A tyrosine on a loop of the target lay at the heart of this binding site, where both chains of an antibody Fv met it. The target was the disintegrin domain of mouse ADAMTS15 (a disintegrin and metalloproteinase with thrombospondin motifs 15). All structures were computed, and every verdict on binding was predicted from a modelled interface rather than measured.

Target sequence: SKPITLPEDLPGTSYSLSQQCELAFGVGSKPCPYMQYCTKLWCTGKAKGQMVCQTRHFPWADGTSCGEGKFCLKGACVERHNPNKYRV

Starting Fv: VH: QVQLVQSGAEVKKPGASVKVSCKASGYTFTDSYIHWVRQAPGQGLEWMGYIDAKNGFINYHQNFKDRVTMTRDTSISTAYMELSRLRSDDTAVYYCARADAKKIPEGTFDPWGQGTTVTVSS VL: DIVMSQSPSSLSASVGDRVTITCKSSQSLYDPQKGKNRLAWYQQKPGKSPKLLIYWADKLESGVPDRFSGSGSGTDFTLTISSLQPEDFATYYCQQNFIPPTFGQGTKLEIK

Folding the sequences together gives this model.
Amino acid sequence: SKPITLPEDLPGTSYSLSQQCELAFGVGSKPCPYMQYCTKLWCTGKAKGQMVCQTRHFPWADGTSCGEGKFCLKGACVERHNPNKYRV
Amino acid sequence: QVQLVQSGAEVKKPGASVKVSCKASGYTFTDSYIHWVRQAPGQGLEWMGYIDAKNGFINYHQNFKDRVTMTRDTSISTAYMELSRLRSDDTAVYYCARADAKKIPEGTFDPWGQGTTVTVSS
Amino acid sequence: DIVMSQSPSSLSASVGDRVTITCKSSQSLYDPQKGKNRLAWYQQKPGKSPKLLIYWADKLESGVPDRFSGSGSGTDFTLTISSLQPEDFATYYCQQNFIPPTFGQGTKLEIK
């Protein structure tokens, strides 16, 4: 059978949350603290000279880490499944 | 002792603005977020937003983003919340509250200010 | 926003009773990086500001009597007062502390 190779095949393994913010809003944009994991990407910006949080209303990239052994998939933090090592 | 002391009660007419102050003492003000939460008479608690005391970073609840302004003055350890275009349903007690990420999860509030009663009536 | 639902809305009890208040969230409050649930409990007496009792769902704040305890995980949480004292008659709120934080509607605990 074909195992699901996650998360190394997903964009969130190549782009940190900080890099995702920079891609969405420009250099210097950073993830806003204490937001829910995975569901929506919130990043810093400026409005009227004040630092604020903003979003383009899309989730964290699939594959982004959301804890030990967990990653984001379609806006949800899910467990990483180990490949079956003992199928033989 | 860690303390947040707020400015006194206000009576306002619809369409006016109110600015509530929150003076911190007993801890390093710039190590905290100051949150604002209001409570209408006989009602529960409604979060309005926060300001990072260190750098002035703000995060407003969507329901207030067009009417609220939060600021702080680090030289006197004081945070401010201003709410404009007041309506009668803005009548509430307005609280400031500290969140200290180093000891308690940031959004867990300890202590709270004593509250500022804002009454909006014609 | 994460909706927090408390039960019951009010309850009457006598000094010495064991009291349980429950809180349900519309989404899991588990923080997978911290390994803990982002849930706090507050006590509010009439005319006073709220006072923190419990954080991380089950951690007792300094200076709070140990008759207060918190439990639960995910979406279901409980505040327990093991032996009710006269000073415990108040309104209790649960609060989730992801941003934006939200509060339950409150549970008013009254003297029977």

Numbering ran sequentially along each chain. In the starting design, the first template, that tyrosine, target Tyr34, touched heavy-chain Tyr33 and Glu106 and light-chain Ile99. The light chain also covered target Gln36 and Tyr37, while CDR-H2 lay along the target strand from Gln50 to Cys53.

## Variant 1: light-chain D31L and I99L

Predicted affinity fell with light-chain D31L in CDR-L1 and I99L in CDR-L3. Asp31 had hydrogen-bonded to target Tyr37, which a leucine side chain cannot do, and Ile99 had rested against target Tyr34 and Met35. The variant could not be placed reliably on the target, and neither mutation could be blamed alone.

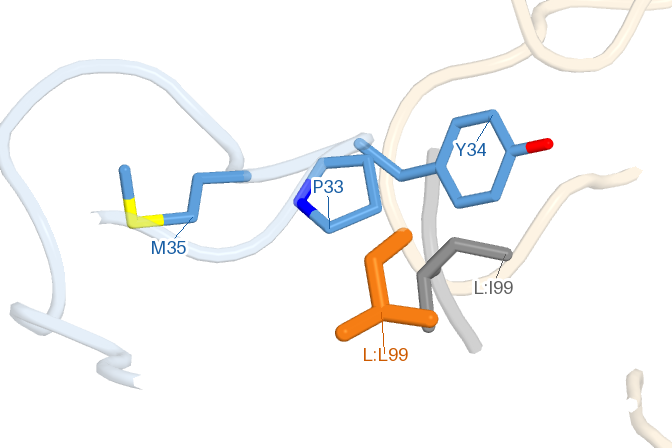
Light-chain I99L is shown beside target Pro33, Tyr34 and Met35, with the old side chain gray, the new one orange and target residues blue. Dashes in these pictures mark polar contacts in a single prediction; the description keeps to bonds found in a majority of the models.

## Variant 2: heavy-chain Y50R

Heavy-chain Y50R, in CDR-H2, scored about level with the template and was not kept. Tyrosine had only grazed target Pro33, and arginine brushed Pro33 and Tyr34, while heavy-chain Ile58 lost contact with target Val52. Neither side chain seemed engaged enough to matter much.

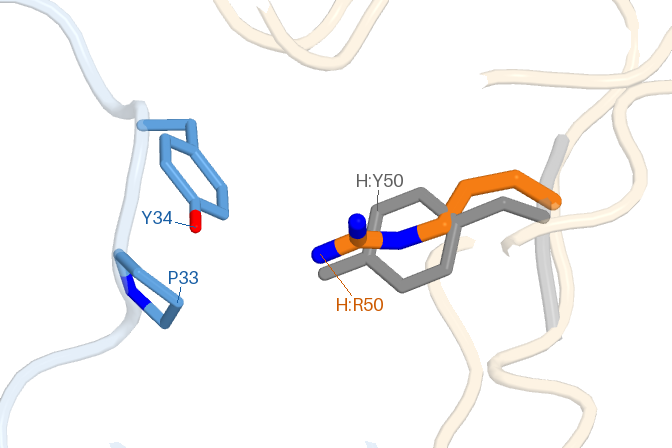
Heavy-chain Y50R is shown near target Pro33 and Tyr34.

## Variant 3: heavy-chain E106W and light-chain Q33W

Together, heavy-chain E106W in CDR-H3 and light-chain Q33W in CDR-L1 were expected to reduce affinity. Glu106 had hydrogen-bonded to target Tyr34, and Gln33 had lain against target Tyr37. Bulky indoles may have fitted poorly in place of flexible polar groups, but no dependable model emerged to show it.

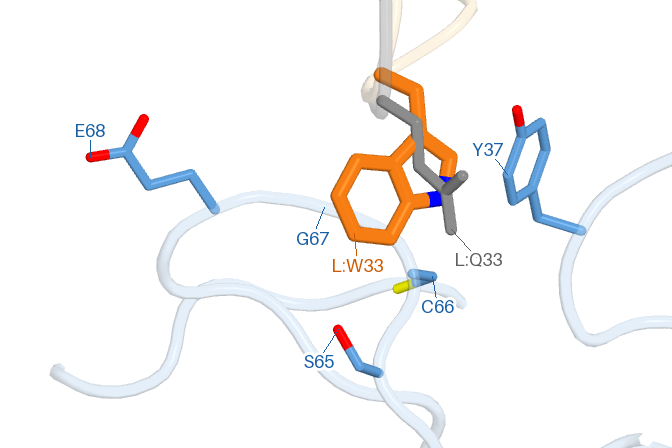
Light-chain Q33W appears with target Tyr37 and Ser65 through Glu68.

## Variant 4: heavy-chain I58A and light-chain P32Y

The modelled interface improved with heavy-chain I58A in CDR-H2 and light-chain P32Y in CDR-L1, and this variant became the template. Ala58 gave up isoleucine's packing against target Gln50 and Val52, but kept the backbone hydrogen bond to Met51 and added one to Cys53. Tyr32 retained proline's contacts with target Tyr37 and Cys77, exchanging Cys66 for Lys70.

Backbone bonds require closely aligned chains, which a small side chain may have allowed. The aromatic ring also offered a broader packing surface. Either effect could have produced the gain.

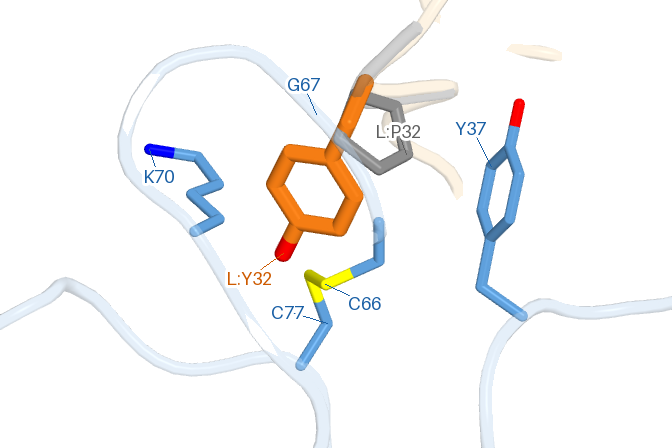
Light-chain P32Y is shown among target Tyr37, Cys66, Gly67, Lys70 and Cys77.

## Variant 5: heavy-chain N59G

Heavy-chain N59G, in CDR-H2, was predicted to destabilize the complex severely. Asn59 had packed against target Cys53, and the glycine variant had no trustworthy binding position. Glycine removes the side chain and frees the backbone, so it may also have loosened the neighbouring strand pairing.

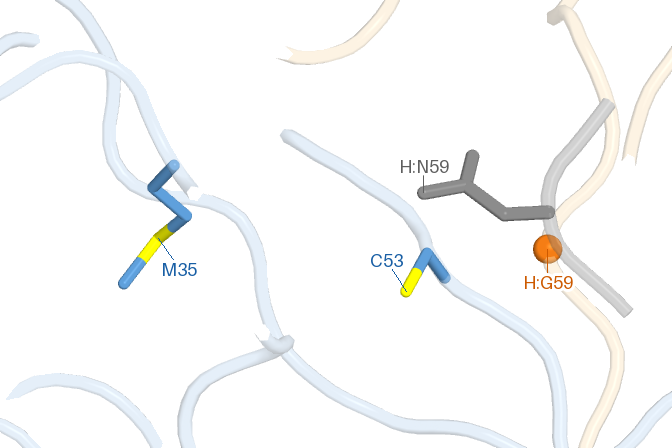
Heavy-chain N59G appears beside target Met35 and Cys53.

## Variant 6: heavy-chain Y50R and F57G

The CDR-H2 pair of heavy-chain Y50R and F57G scored below the template. Phe57 had covered target Thr44, Met51, Val52 and Cys53, and the new arrangement was too uncertain to interpret. Since Y50R had been neutral on the earlier template, stripping away this hydrophobic cover was the likelier cause, although F57G was never tried alone.

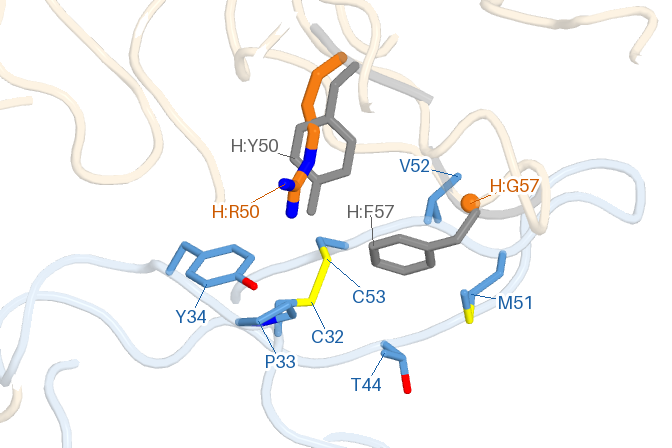
Heavy-chain F57G and Y50R are shown with target Cys32 through Tyr34, Thr44 and Met51 through Cys53.

## Variant 7: light-chain P101F

With light-chain P101F in CDR-L3, predicted affinity rose, and the mutation was carried forward. Proline had made no lasting contact with the target, whereas phenylalanine reached Tyr34. Packing also appeared between heavy-chain Tyr33 and target Pro33, heavy-chain Tyr50 and target Tyr34, and light-chain Phe98 and target Met35. The new ring probably filled space beside the central tyrosine and helped its loop settle between the antibody chains.

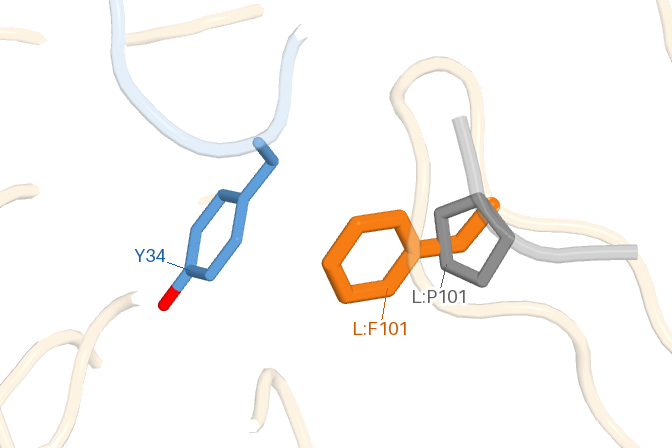
Light-chain P101F is shown with target Tyr34.

## Variant 8: heavy-chain A58I and light-chain F98L

The modelled interface deteriorated when the heavy-chain reversion A58I was combined with light-chain F98L in CDR-L3. Ile58 regained its packing against target Gln50 and Val52 and kept the backbone bonds to Met51 and Cys53, so that pairing did not require alanine. Leu98 touched target Gln36 but no longer Met35, and light-chain Tyr32 lost target Tyr37. This variant alone could not separate the mutations' effects.

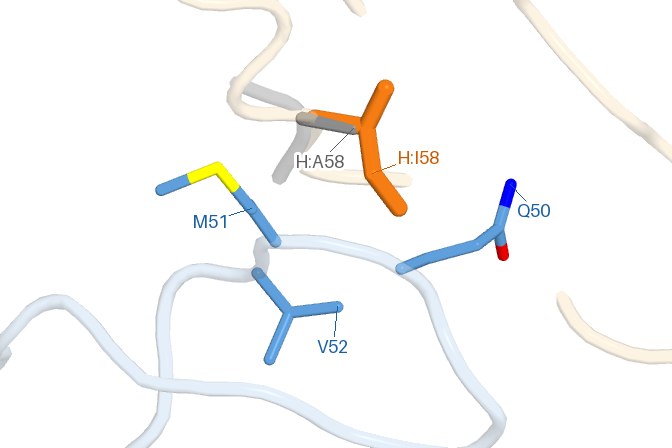
Heavy-chain A58I appears alongside target Gln50, Met51 and Val52.

## Variant 9: light-chain Y32F

Light-chain Y32F left predicted affinity essentially unchanged, and the template kept tyrosine. Phenylalanine still met target Lys70 and Cys77, though no longer Tyr37. The hydroxyl therefore seemed dispensable at this CDR-L1 position.

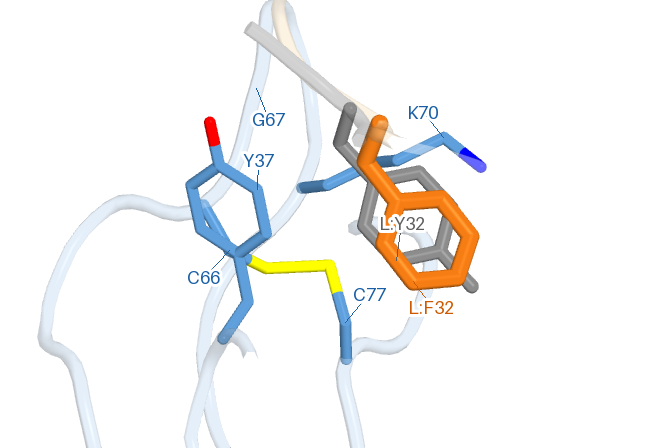
Light-chain Y32F is shown among target Tyr37, Cys66, Gly67, Lys70 and Cys77.

## Variant 10: light-chain F98L

On its own, light-chain F98L was expected to reduce affinity. Leucine again held target Gln36 but lost Met35, and light-chain Tyr32 again parted from target Tyr37. That last contact had gone without cost in variant 9, which pointed to the broad, flat Phe98 ring itself as the important loss. F98L could thus have accounted for variant 8, leaving the effect of A58I unresolved.

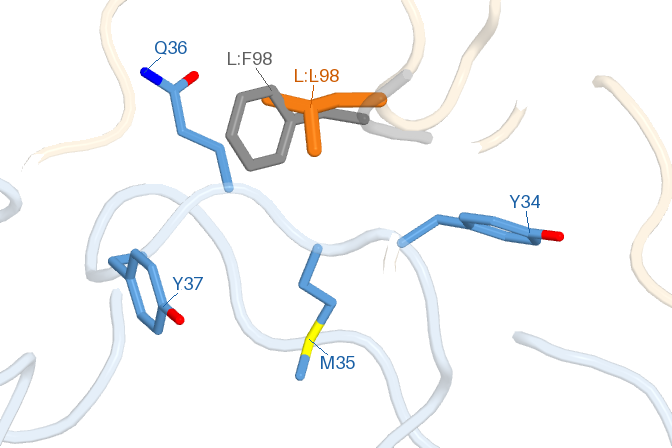
Light-chain F98L appears beside target Tyr34 through Tyr37.

## Variant 11: light-chain I99F

Light-chain I99F, in CDR-L3, scored on a par with the template and was not adopted. Phe99 preserved the backbone bond and packing with target Tyr34, reached Trp42 and made a backbone hydrogen bond to Gln36. Heavy-chain His35 gained a hydrogen bond to target Tyr34, and heavy-chain Tyr50 met target Pro33. However, light-chain Gln27 lost its bond to target Gln36, and light-chain Phe98 lost target Met35. Gains and losses apparently cancelled.

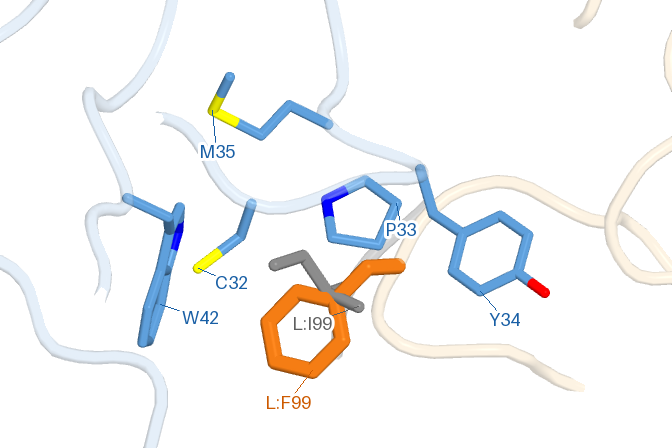
Light-chain I99F is shown with target Cys32 through Met35 and Trp42.

## Variant 12: heavy-chain A58F

Predicted affinity fell steeply with heavy-chain A58F. Phenylalanine kept the backbone pairing and packed against target Gln50 and Val52, and heavy-chain His35 bonded to target Tyr34. Yet target Gln50 lost its hydrogen bonds to the heavy-chain framework, at Tyr60 and the Met70 backbone. The large ring probably crowded this glutamine away from its polar partners, a cost that extra packing did not repay.

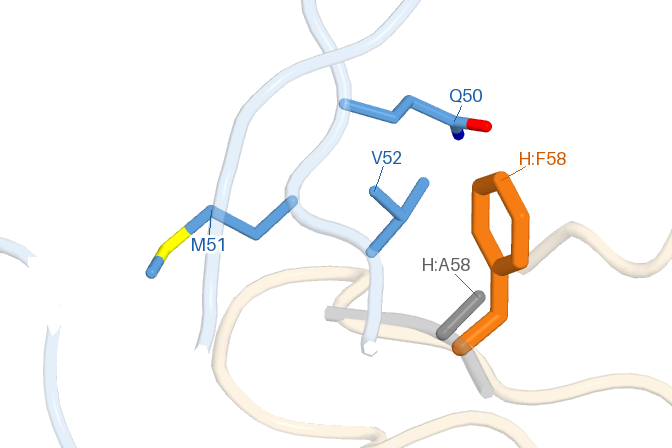
Heavy-chain A58F appears alongside target Gln50, Met51 and Val52.

## Variant 13: heavy-chain F57V

Heavy-chain F57V was predicted to stabilize the complex greatly and entered the template. Just before the mutation, Phe57 had touched target Thr44 and Met51. Valine instead lay against Met51 and Val52, and heavy-chain His35 gained a hydrogen bond to target Tyr34.

That bond had also appeared in variants 11 and 12 without a net benefit, so it was an incomplete explanation. Valine's compact, beta-branched shape favors an extended backbone and may have suited the strand pairing, while supplying hydrophobic contact that glycine could not.

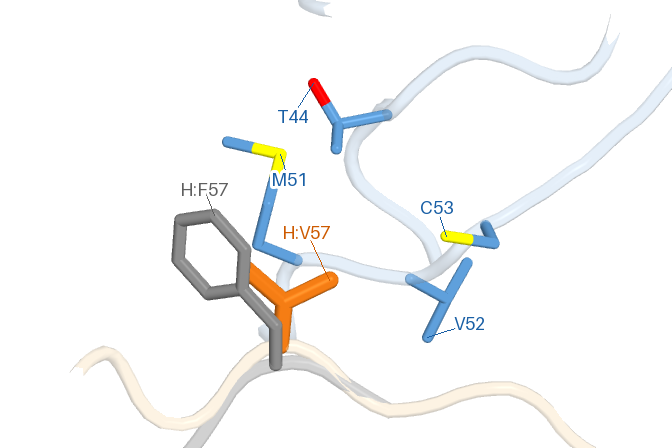
Heavy-chain F57V is shown with target Thr44, Met51, Val52 and Cys53.

## Variant 14: heavy-chain N59D and light-chain Y32K

The variant carrying heavy-chain N59D and light-chain Y32K scored far below the template. Asp59 still touched target Cys53, but heavy-chain Tyr60 lost target Val52. Lys32 kept target Lys70 and Cys77 while losing Tyr37. Partly burying a carboxylate or setting one lysine against another could each have been costly, and the pairing left their shares unknown.

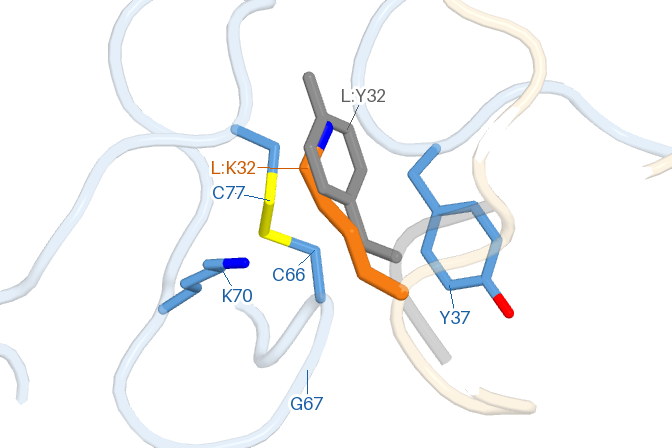
Light-chain Y32K is shown among target Tyr37, Cys66, Gly67, Lys70 and Cys77.

## Variant 15: heavy-chain V57F and E106R

With heavy-chain V57F and E106R, the modelled interface deteriorated sharply. Phe57 kept target Met51, but both it and heavy-chain Tyr60 lost target Val52. Arg106 only skimmed target Tyr34, where glutamate had packed. New contacts from heavy-chain Pro105 to target Pro33 and Tyr34, and from the light-chain Gln33 backbone to target Tyr37, did not compensate. Undoing F57V probably explained much of the loss, so arginine's role remained uncertain.

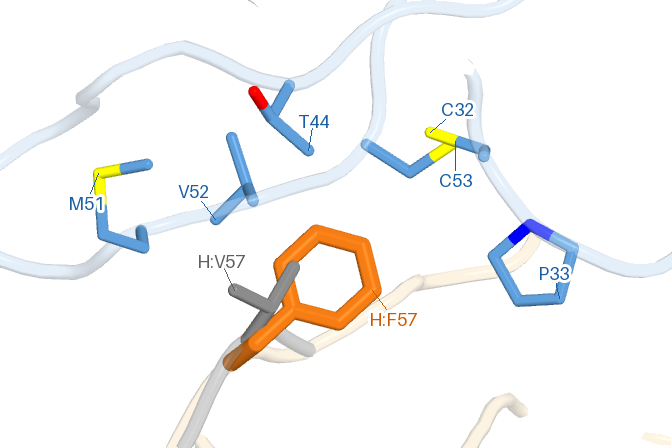
Heavy-chain V57F appears with target Cys32, Pro33, Thr44 and Met51 through Cys53.

## What the predictions favored

Variant 13 was the best overall and scored far above the start. It carried heavy-chain F57V and I58A with light-chain P32Y and P101F.

Final Fv: VH: QVQLVQSGAEVKKPGASVKVSCKASGYTFTDSYIHWVRQAPGQGLEWMGYIDAKNGVANYHQNFKDRVTMTRDTSISTAYMELSRLRSDDTAVYYCARADAKKIPEGTFDPWGQGTTVTVSS VL: DIVMSQSPSSLSASVGDRVTITCKSSQSLYDYQKGKNRLAWYQQKPGKSPKLLIYWADKLESGVPDRFSGSGSGTDFTLTISSLQPEDFATYYCQQNFIPFTFGQGTKLEIK

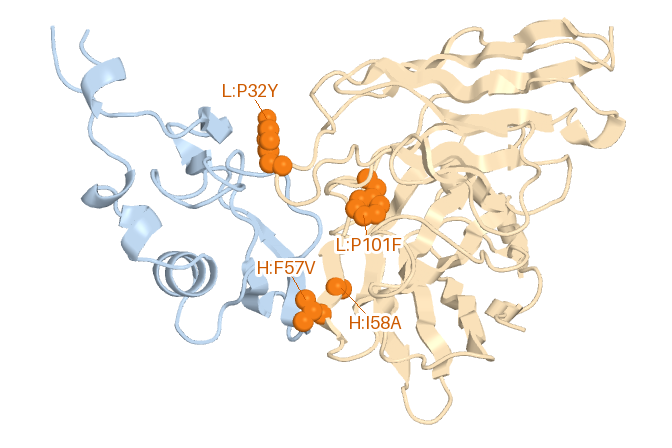
The whole final complex is shown with the target pale blue, the binder pale orange and side chains that differ from the start as orange spheres.

The predictions favored a largely aromatic enclosure for target Tyr34, formed by heavy-chain Tyr33, His35, Tyr50 and Glu106 with light-chain Ile99 and Phe101. Beside it, light-chain position 98 preferred phenylalanine to leucine against target Met35 and Gln36. Light-chain position 32 accepted tyrosine or phenylalanine against target Lys70 and Cys77, while light-chain Gln27 and Asp31 supplied hydrogen bonds to target Gln36 and Tyr37, respectively.

Along the target strand, the models favored backbone pairing with compact side chains: heavy-chain Val57, Ala58 and Asn59, with target Gln50 free to bond to the framework. They argued against phenylalanine at heavy-chain positions 57 and 58 and glycine at 59. Less certainly, because the evidence came from paired mutations, they disfavored glycine at heavy-chain 57, new charges at heavy-chain 59 and light-chain 32, and bulky replacements for heavy-chain Glu106.